A nanobody against a helical surface of a UPF0122 protein

Lysine poses a double problem for a binding partner: its charged tip needs water or a polar companion, while its hydrocarbon stem can pack against nonpolar groups. The helical site considered here, on UPF0122 protein GX775_00300 from Erysipelothrix sp., mixed lysines with tyrosines and aliphatic side chains, so charge, hydrogen bonding and shape all had to be reconciled on one surface.

The target sequence was: MSNLLKKTQAMNDLLDRYELLLTKRQLDVMNLYYKEDLSYQEIADDLGISKSAIYDIIKRVTLNLSEYEEKLSLVKKHYQQEAFLEALKALESDEVDQLIKQYEEENNG

The starting nanobody (VHH) was: QVQLVETGGGLVQPGGSLRLSCTASGFTGDFIGATWYRQAPGKQRELVAVIYPRIGITNYTDSVRGRFTISRDNTKNMVYLQMNSLKPEDTAVYYCNVDDNDSWGQGTQVTVSS

A model of the two together, with the target as the first chain:
Amino acid sequence: MSNLLKKTQAMNDLLDRYELLLTKRQLDVMNLYYKEDLSYQEIADDLGISKSAIYDIIKRVTLNLSEYEEKLSLVKKHYQQEAFLEALKALESDEVDQLIKQYEEENNG
Amino acid sequence: QVQLVETGGGLVQPGGSLRLSCTASGFTGDFIGATWYRQAPGKQRELVAVIYPRIGITNYTDSVRGRFTISRDNTKNMVYLQMNSLKPEDTAVYYCNVDDNDSWGQGTQVTVSS
Repeated sequence: MSNLLKKTQAMNDLLDRYELLLTKRQLDVMNLYYKEDLSYQEIADDLGISKSAIYDIIKRVTLNLSEYEEKLSLVKKHYQQEAFLEALKALESDEVDQLIKQYEEENNG
Repeated sequence: QVQLVETGGGLVQPGGSLRLSCTASGFTGDFIGATWYRQAPGKQRELVAVIYPRIGITNYTDSVRGRFTISRDNTKNMVYLQMNSLKPEDTAVYYCNVDDNDSWGQGTQVTVSS
């Protein structure tokens, strides 16, 4: 059964903003669980580790993401920036659009 | 192994409300996430709502968004589904799951009929 509700935009945004603070193993597990919608058992089989280890990883990372966002607000700031850029695009100005393009090329990494 | 018990179902008229409860015995700590599913006769079990309490995320399937609310009791191992403005198409057996538990409870029947 596909569990599309686990693929919430909010969770993906947390993972995208904080992925560099996660180990490769943590990131692999979180992507398989939330983005690929695999069960604990499917992840365990895929990675060759126990279901209890998968659960512990997901629990630890979920707690860490909560603490990171509480302290750093990177997802909140990302939404604020996107809303601002959309408002600027609505001006339909070639000069503004060029500045937005330059800004996005310099800050997208 | 976590044991799940769903309660709160019943027969209700269209436009009515019900509050479902999910008790997770054998679970002694914070859960990562909880879900409500439902299964109508002859259909596949479908996901209805999810909550990830620690990070403050809830989500709903489109057919119930704005009418159903998933929540939990911070002091108990209980998860709720508040169902308002019920429609005949909400008729189903409702199941909860906590942290993708392998076992399902018996579910609770919700019947919306005029």

All structures and binding outcomes here were computed predictions, not experimental measurements. Residues are numbered sequentially along each chain, without an antibody numbering scheme. Each variant was made from, and compared with, the best design so far, called the template. Mutations always refer to the nanobody.

The variant D100S was expected to be a weaker binder than the starting design. Asp100, in CDR3, had formed a salt bridge with target Lys6, hydrogen bonded to target Tyr33 and packed against target Tyr40. Serine is shorter and uncharged, so it could not have kept the ion pair. That loss may explain why no reliable binding arrangement emerged. The template stayed as it was.

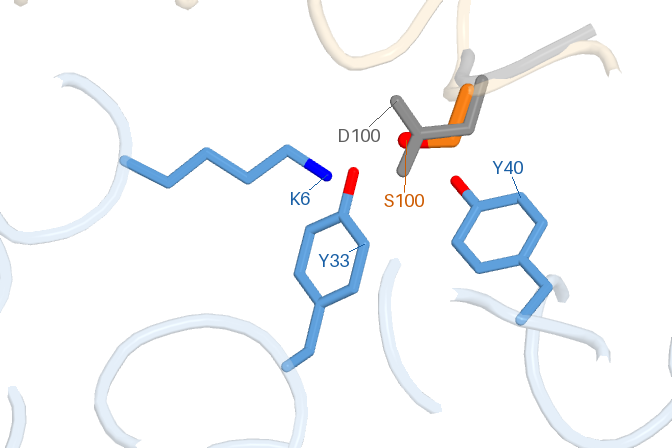
D100S overlaid on the template's pose near target Lys6, Tyr33 and Tyr40, with the old side chain gray, the new one orange and target residues blue. Dashes in these pictures mark polar contacts in a single prediction; a bond that most other predictions lack is treated as absent in the text.

Y52N/R54Q, in CDR2, also gave a predicted weaker binder. Nanobody Tyr52 had rested against target Tyr34, while Arg54 had lain on target Leu63 and made a backbone hydrogen bond to target Ser66. Both replacements were smaller amides with less surface to offer for packing. The variant could not be placed with confidence, and the effects of its mutations could not be separated.

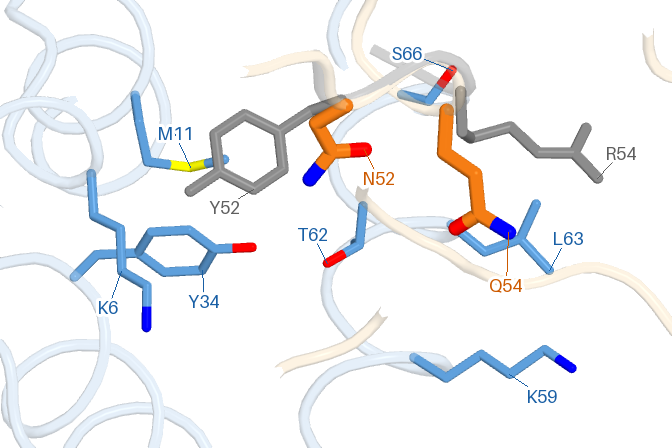
Y52N/R54Q overlaid on the template's pose near target Tyr34, Leu63 and Ser66.

With N59A/D100R, the expectation was again a weaker binder. Alanine shortened a CDR2 side chain that had touched target Thr8, and arginine put a positive charge where Asp100 had paired with target Lys6. Repulsion was a plausible cause, consistent with the result for serine, but the pose was uncertain and the alanine may have contributed.

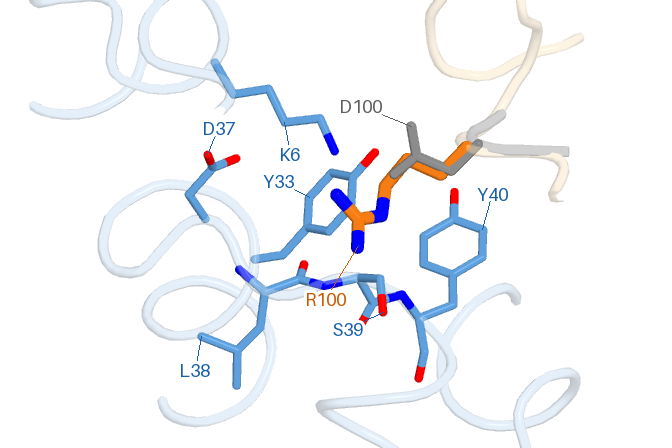
D100R overlaid on the template's pose near target Lys6, Tyr33 and Tyr40.

D99Y was expected to make the nanobody a weaker binder. Asp99, in CDR3, had both packed against and hydrogen bonded to target Tyr55. Although two tyrosines can stack, no dependable pose was found for this variant. A large ring was presumably a poor substitute for a compact carboxylate that could accept a hydrogen bond from the target's hydroxyl.

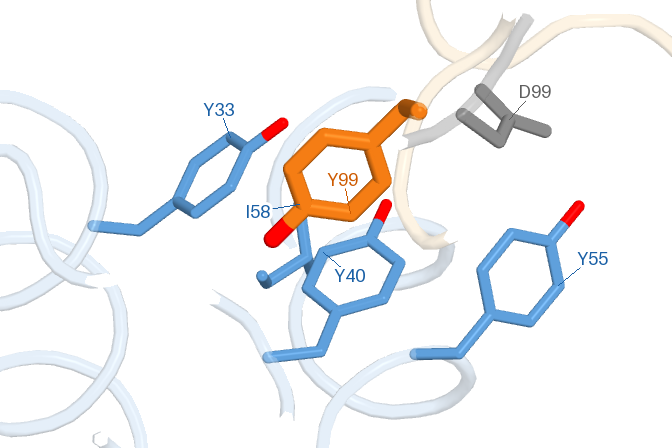
D99Y overlaid on the template's pose near target Tyr55 and Ile58.

R54I yielded a design expected to be a stronger binder. Like the arginine, Ile54 packed on target Leu63 and kept the backbone hydrogen bond to target Ser66. It also reached target Thr62, which nanobody Ile55 ceased to touch, and Asp30 in CDR1 gained a backbone hydrogen bond to target Lys59. A branched hydrocarbon probably suited the leucine and the threonine's methyl group better than a long, flexible cation did. This variant became the template.

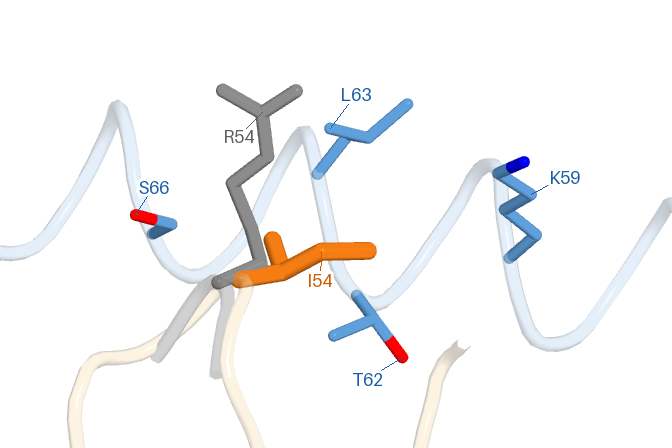
R54I beside target Lys59, Thr62, Leu63 and Ser66.

On the new template, D99N was expected to be a much weaker binder. Asp99 still lay against target Tyr55, although their hydrogen bond was not evident in this template. Asparagine has nearly the same shape, yet it left the complex without a trustworthy pose. The packing contact alone did not explain this, and the negative charge may have mattered near a target surface rich in lysine. The mutation was dropped.

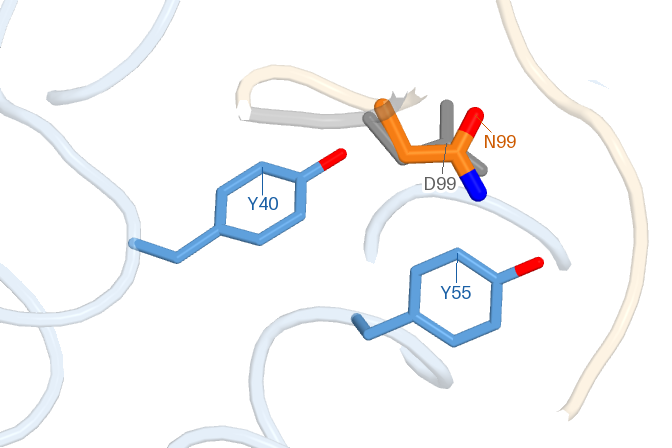
D99N overlaid on the template's pose near target Tyr40 and Tyr55.

A much weaker binder was also predicted for Y52T. In the template, nanobody Tyr52 packed against target Tyr34 and hydrogen bonded to the backbone of target Lys7. Threonine retains a hydroxyl but holds it close to the main chain, probably too far away for that bond, and it has no ring. The variant's placement was unresolved.

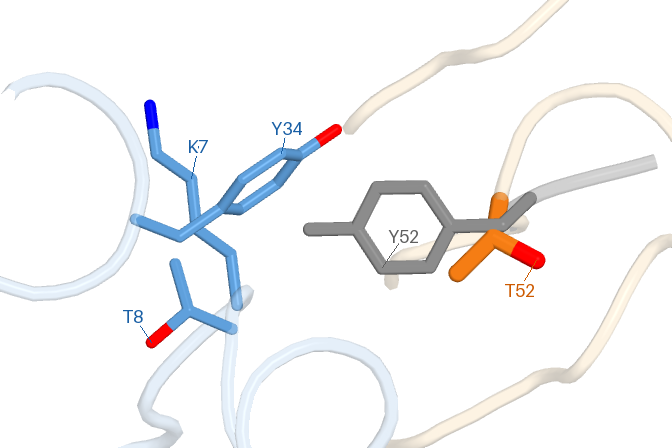
Y52T overlaid on the template's pose near target Lys7, Thr8 and Tyr34.

I32K, in CDR1, was expected to be a far weaker binder. Ile32 had nestled against target Tyr55, Ile58 and Lys59. Lysine would bring a positive charge into this largely nonpolar contact, next to another lysine. The cost of stripping water from that charge, together with the change of shape, could account for the absence of a convincing pose.

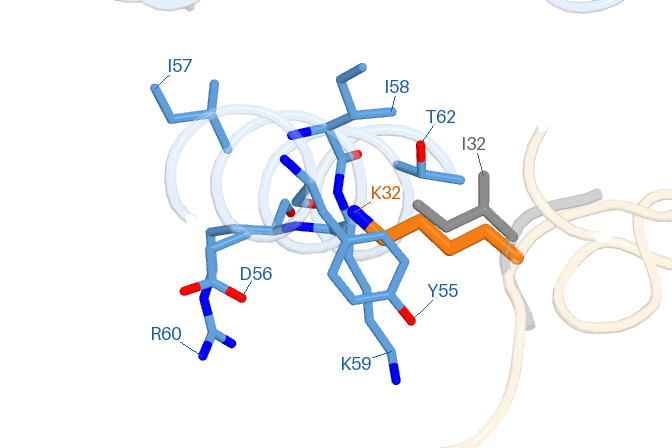
I32K overlaid on the template's pose near target Tyr55, Ile58 and Lys59.

The combination I32Q/D99Y likewise produced a predicted much weaker binder. Both original residues had packed on target Tyr55, so its partners in CDR1 and CDR3 changed together, and the resulting pose was unreliable. D99Y had already been unfavorable on the starting design, which left the effect of the polar glutamine undetermined.

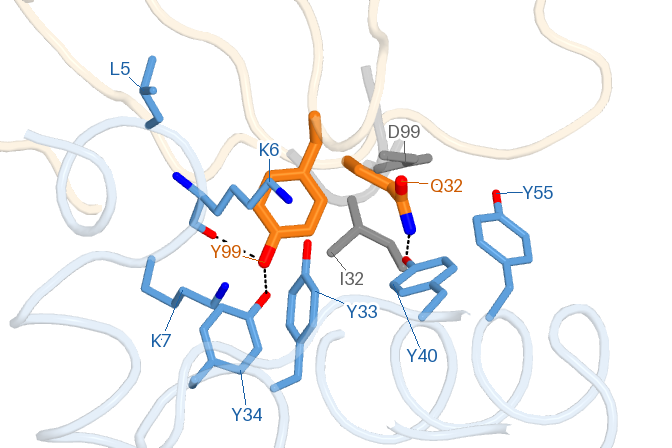
I32Q/D99Y shown with target Tyr33, Tyr34, Tyr40 and Tyr55.

For D30G/Y52N, the calculation pointed to a much weaker binder, with no well-defined complex. Glycine could in principle keep the backbone hydrogen bond from Asp30 to target Lys59, though it might loosen the loop. Asparagine removed the ring that had met target Tyr34 and probably could not reach the backbone of target Lys7. The result for Y52T made this the likelier cause, without excluding the glycine.

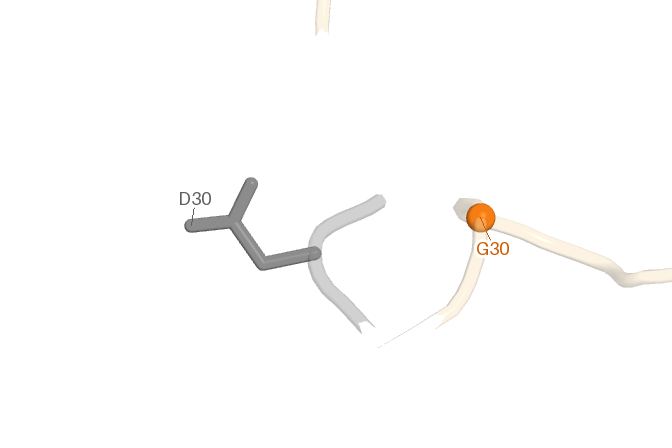
D30G overlaid on the template's pose, with no target residue close enough to be drawn.

D30W/I32L was expected to be a considerably weaker binder as well. Tryptophan added bulk at the residue whose backbone bonded to target Lys59. Leucine preserved the hydrophobicity of Ile32 but moved its branch point, which could alter the fit against target Tyr55, Ile58 and Lys59. No secure pose was obtained, and either mutation could have been responsible.

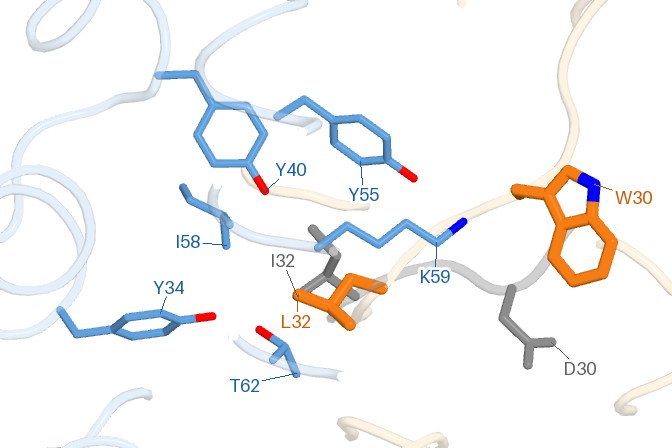
D30W/I32L overlaid on the template's pose near target Tyr55, Ile58 and Lys59.

I54G/D99R led to a design predicted to be a much weaker binder. Glycine removed the side chain that had covered target Thr62 and Leu63, while arginine reversed the charge beside target Tyr55. The binding mode was left in doubt. Both changes ran against earlier indications, which had favored nonpolar packing at position 54 and aspartate at position 99.

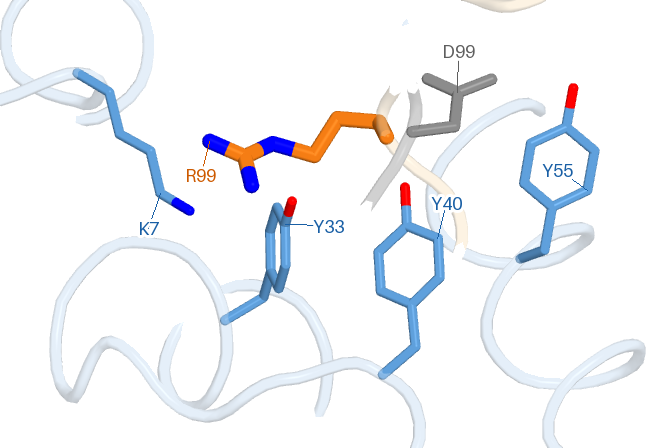
D99R overlaid on the template's pose near target Lys7, Tyr33, Tyr40 and Tyr55.

The CDR2 mutation I57P was expected to give a much weaker binder. Ile57 had packed on target Ala10, a modest contact that hardly explained why the variant had no credible pose. Proline, however, also restricts the main chain and lacks an amide hydrogen. It may have distorted the segment that presented nanobody Tyr52, Ile54 and Ile55.

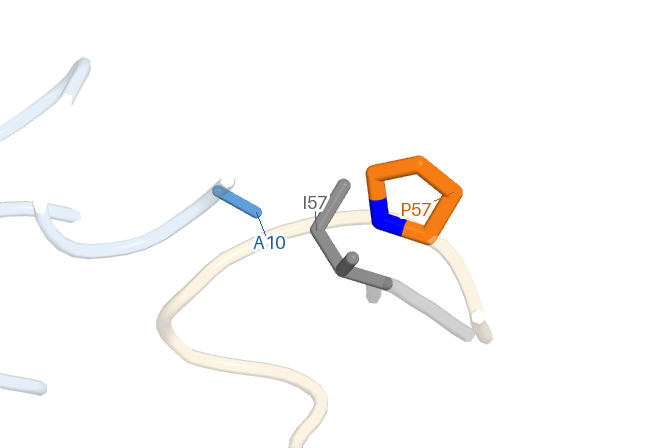
I57P overlaid on the template's pose near target Ala10.

A far weaker binder was the prediction for F27S/Y52R. Phe27, in CDR1, had only grazed target Tyr55, although a phenylalanine here often supports the loop itself. Arginine replaced the ring of Tyr52 with a flexible cation near target Lys7 and Tyr34. Either the loop's shape or the direct contacts may have suffered, and the uncertain pose could not distinguish between them.

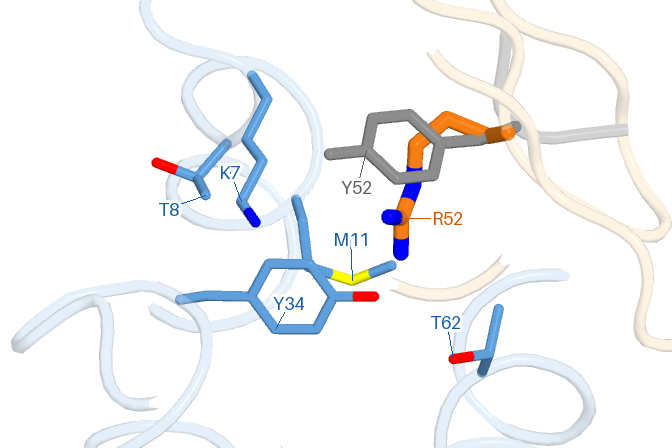
Y52R overlaid on the template's pose near target Lys7, Met11 and Tyr34.

D30Y/I55E, too, was expected to be a much weaker binder. Ile55, in CDR2, had packed against target Leu14 and Ser66, and a carboxylate would be a poor match for the leucine. The tyrosine simultaneously changed the residue bonded through its backbone to target Lys59. With no firm pose and neither mutation tried alone, the cause remained open.

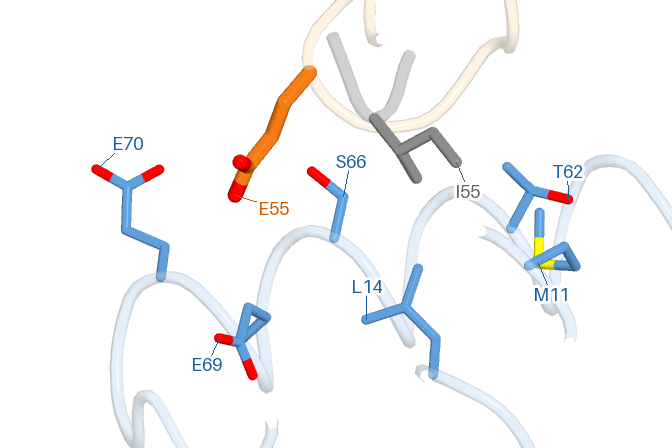
I55E overlaid on the template's pose near target Leu14, Ser66, Glu69 and Glu70.

With I57L/N59F, the nanobody was predicted to become a much weaker binder. Leucine was a conservative replacement for the isoleucine on target Ala10. Phenylalanine was a larger departure, putting a bulky nonpolar ring where Asn59 had lightly brushed target Leu5 and Lys6. Crowding was possible, but the model gave no dependable arrangement in which to see it.

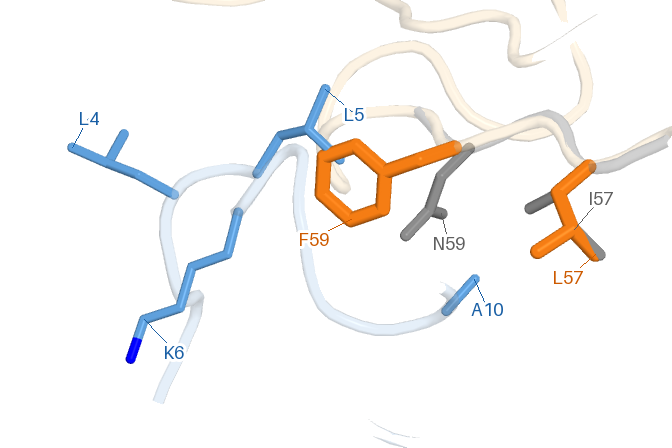
I57L/N59F overlaid on the template's pose near target Leu5, Lys6 and Ala10.

G33M/I57L was expected to be a much stronger binder. Gly33, in CDR1, had made no steady contact, whereas Met33 packed on target Lys7. Leu57 kept the contact with target Ala10. In the nanobody framework, Tyr37 gained a hydrogen bond to Lys7 and Leu47 packed against it. Nanobody Tyr52 also reached Ala10, while Asp100 lost its packing on target Tyr40.

The target's Lys7 thus had nonpolar neighbors suited to its stem and polar ones suited to its tip, a plausible source of the gain, although neither mutation was tested alone. The tolerance of leucine here also suggested that phenylalanine had been the difficulty in I57L/N59F. This variant became the template.

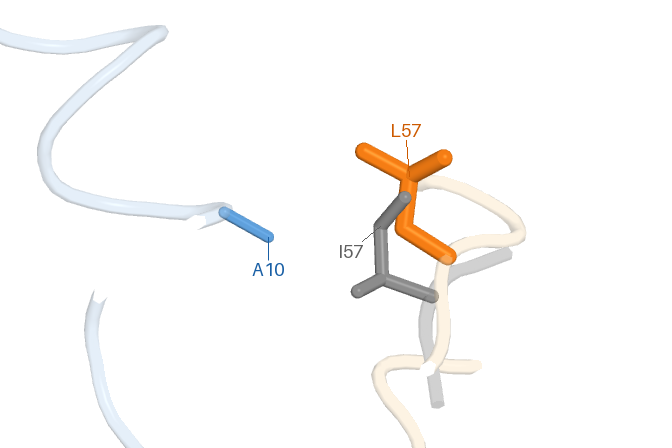
I57L beside target Ala10.

G29Q/Y52M was expected to be a weaker binder than this template. Position 29, in CDR1, made no lasting contact as either residue. Met52 still packed on target Tyr34 but lacked the tyrosine's contacts with target Ala10 and Met11 and its hydrogen bond to the Lys7 backbone. Nanobody Met33 moved from target Lys7 to target Tyr33, Leu47 lost target Asn3, and Asn59 lost a hydrogen bond to target Gln9, while Asp100 regained target Tyr40. Methionine apparently replaced only part of the tyrosine's role, though an indirect effect of the glutamine was possible. The variant was not kept.

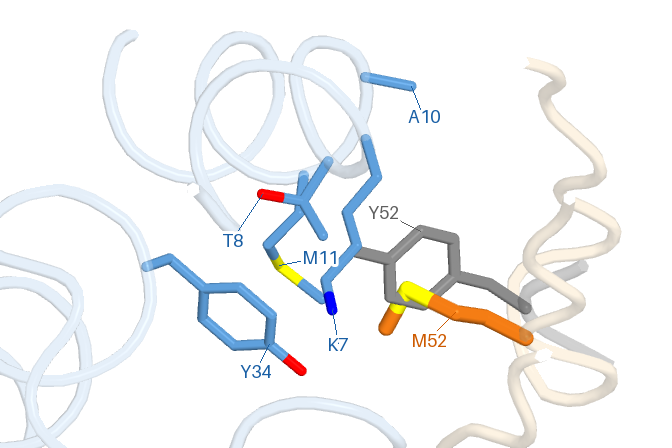
Y52M beside target Lys7, Ala10, Met11 and Tyr34.

The best design overall carried G33M/R54I/I57L and was expected to be a much stronger binder than the starting nanobody, with moderate confidence in its modelled interface. Its sequence was: QVQLVETGGGLVQPGGSLRLSCTASGFTGDFIMATWYRQAPGKQRELVAVIYPIIGLTNYTDSVRGRFTISRDNTKNMVYLQMNSLKPEDTAVYYCNVDDNDSWGQGTQVTVSS

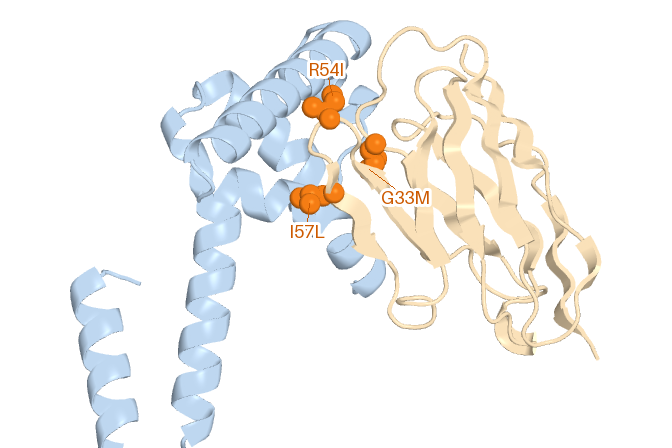
The whole final complex, with the target pale blue, the nanobody pale orange and the side chains that differ from the start as orange spheres.

The predictions favored a binder that enclosed target Lys7. In the final model, nanobody Met33, Thr35, Leu47 and Val50 packed around it, Tyr37 hydrogen bonded to it, and Asp100, originally paired with Lys6, supplied its salt bridge. Nanobody Tyr52 bonded to its backbone while covering target Ala10, Met11 and Tyr34, and every variant lacking that tyrosine fared worse.

Elsewhere, the models favored aliphatic side chains on the nanobody: Ile32 against target Tyr55, Ile58 and Lys59, Ile54 against Thr62 and Leu63, Ile55 against Leu14, and Leu57 against Ala10. They also favored keeping the CDR3 aspartates, with Asp99 bonded to target Tyr55 and Asp100 to target Tyr33 as well as Lys7. The salt bridges from nanobody Asp102 to target Lys51 and from Asp62 to target Lys6 went untested, as did the potentially repulsive approach of nanobody Arg65 to Lys6. The changes to avoid, by these predictions, were neutralizing or reversing the charge at 99 or 100, placing lysine at 32 and putting proline at 57. On the weaker evidence of paired mutations, a charge at 55 and a bulky ring at 59 were also disfavored.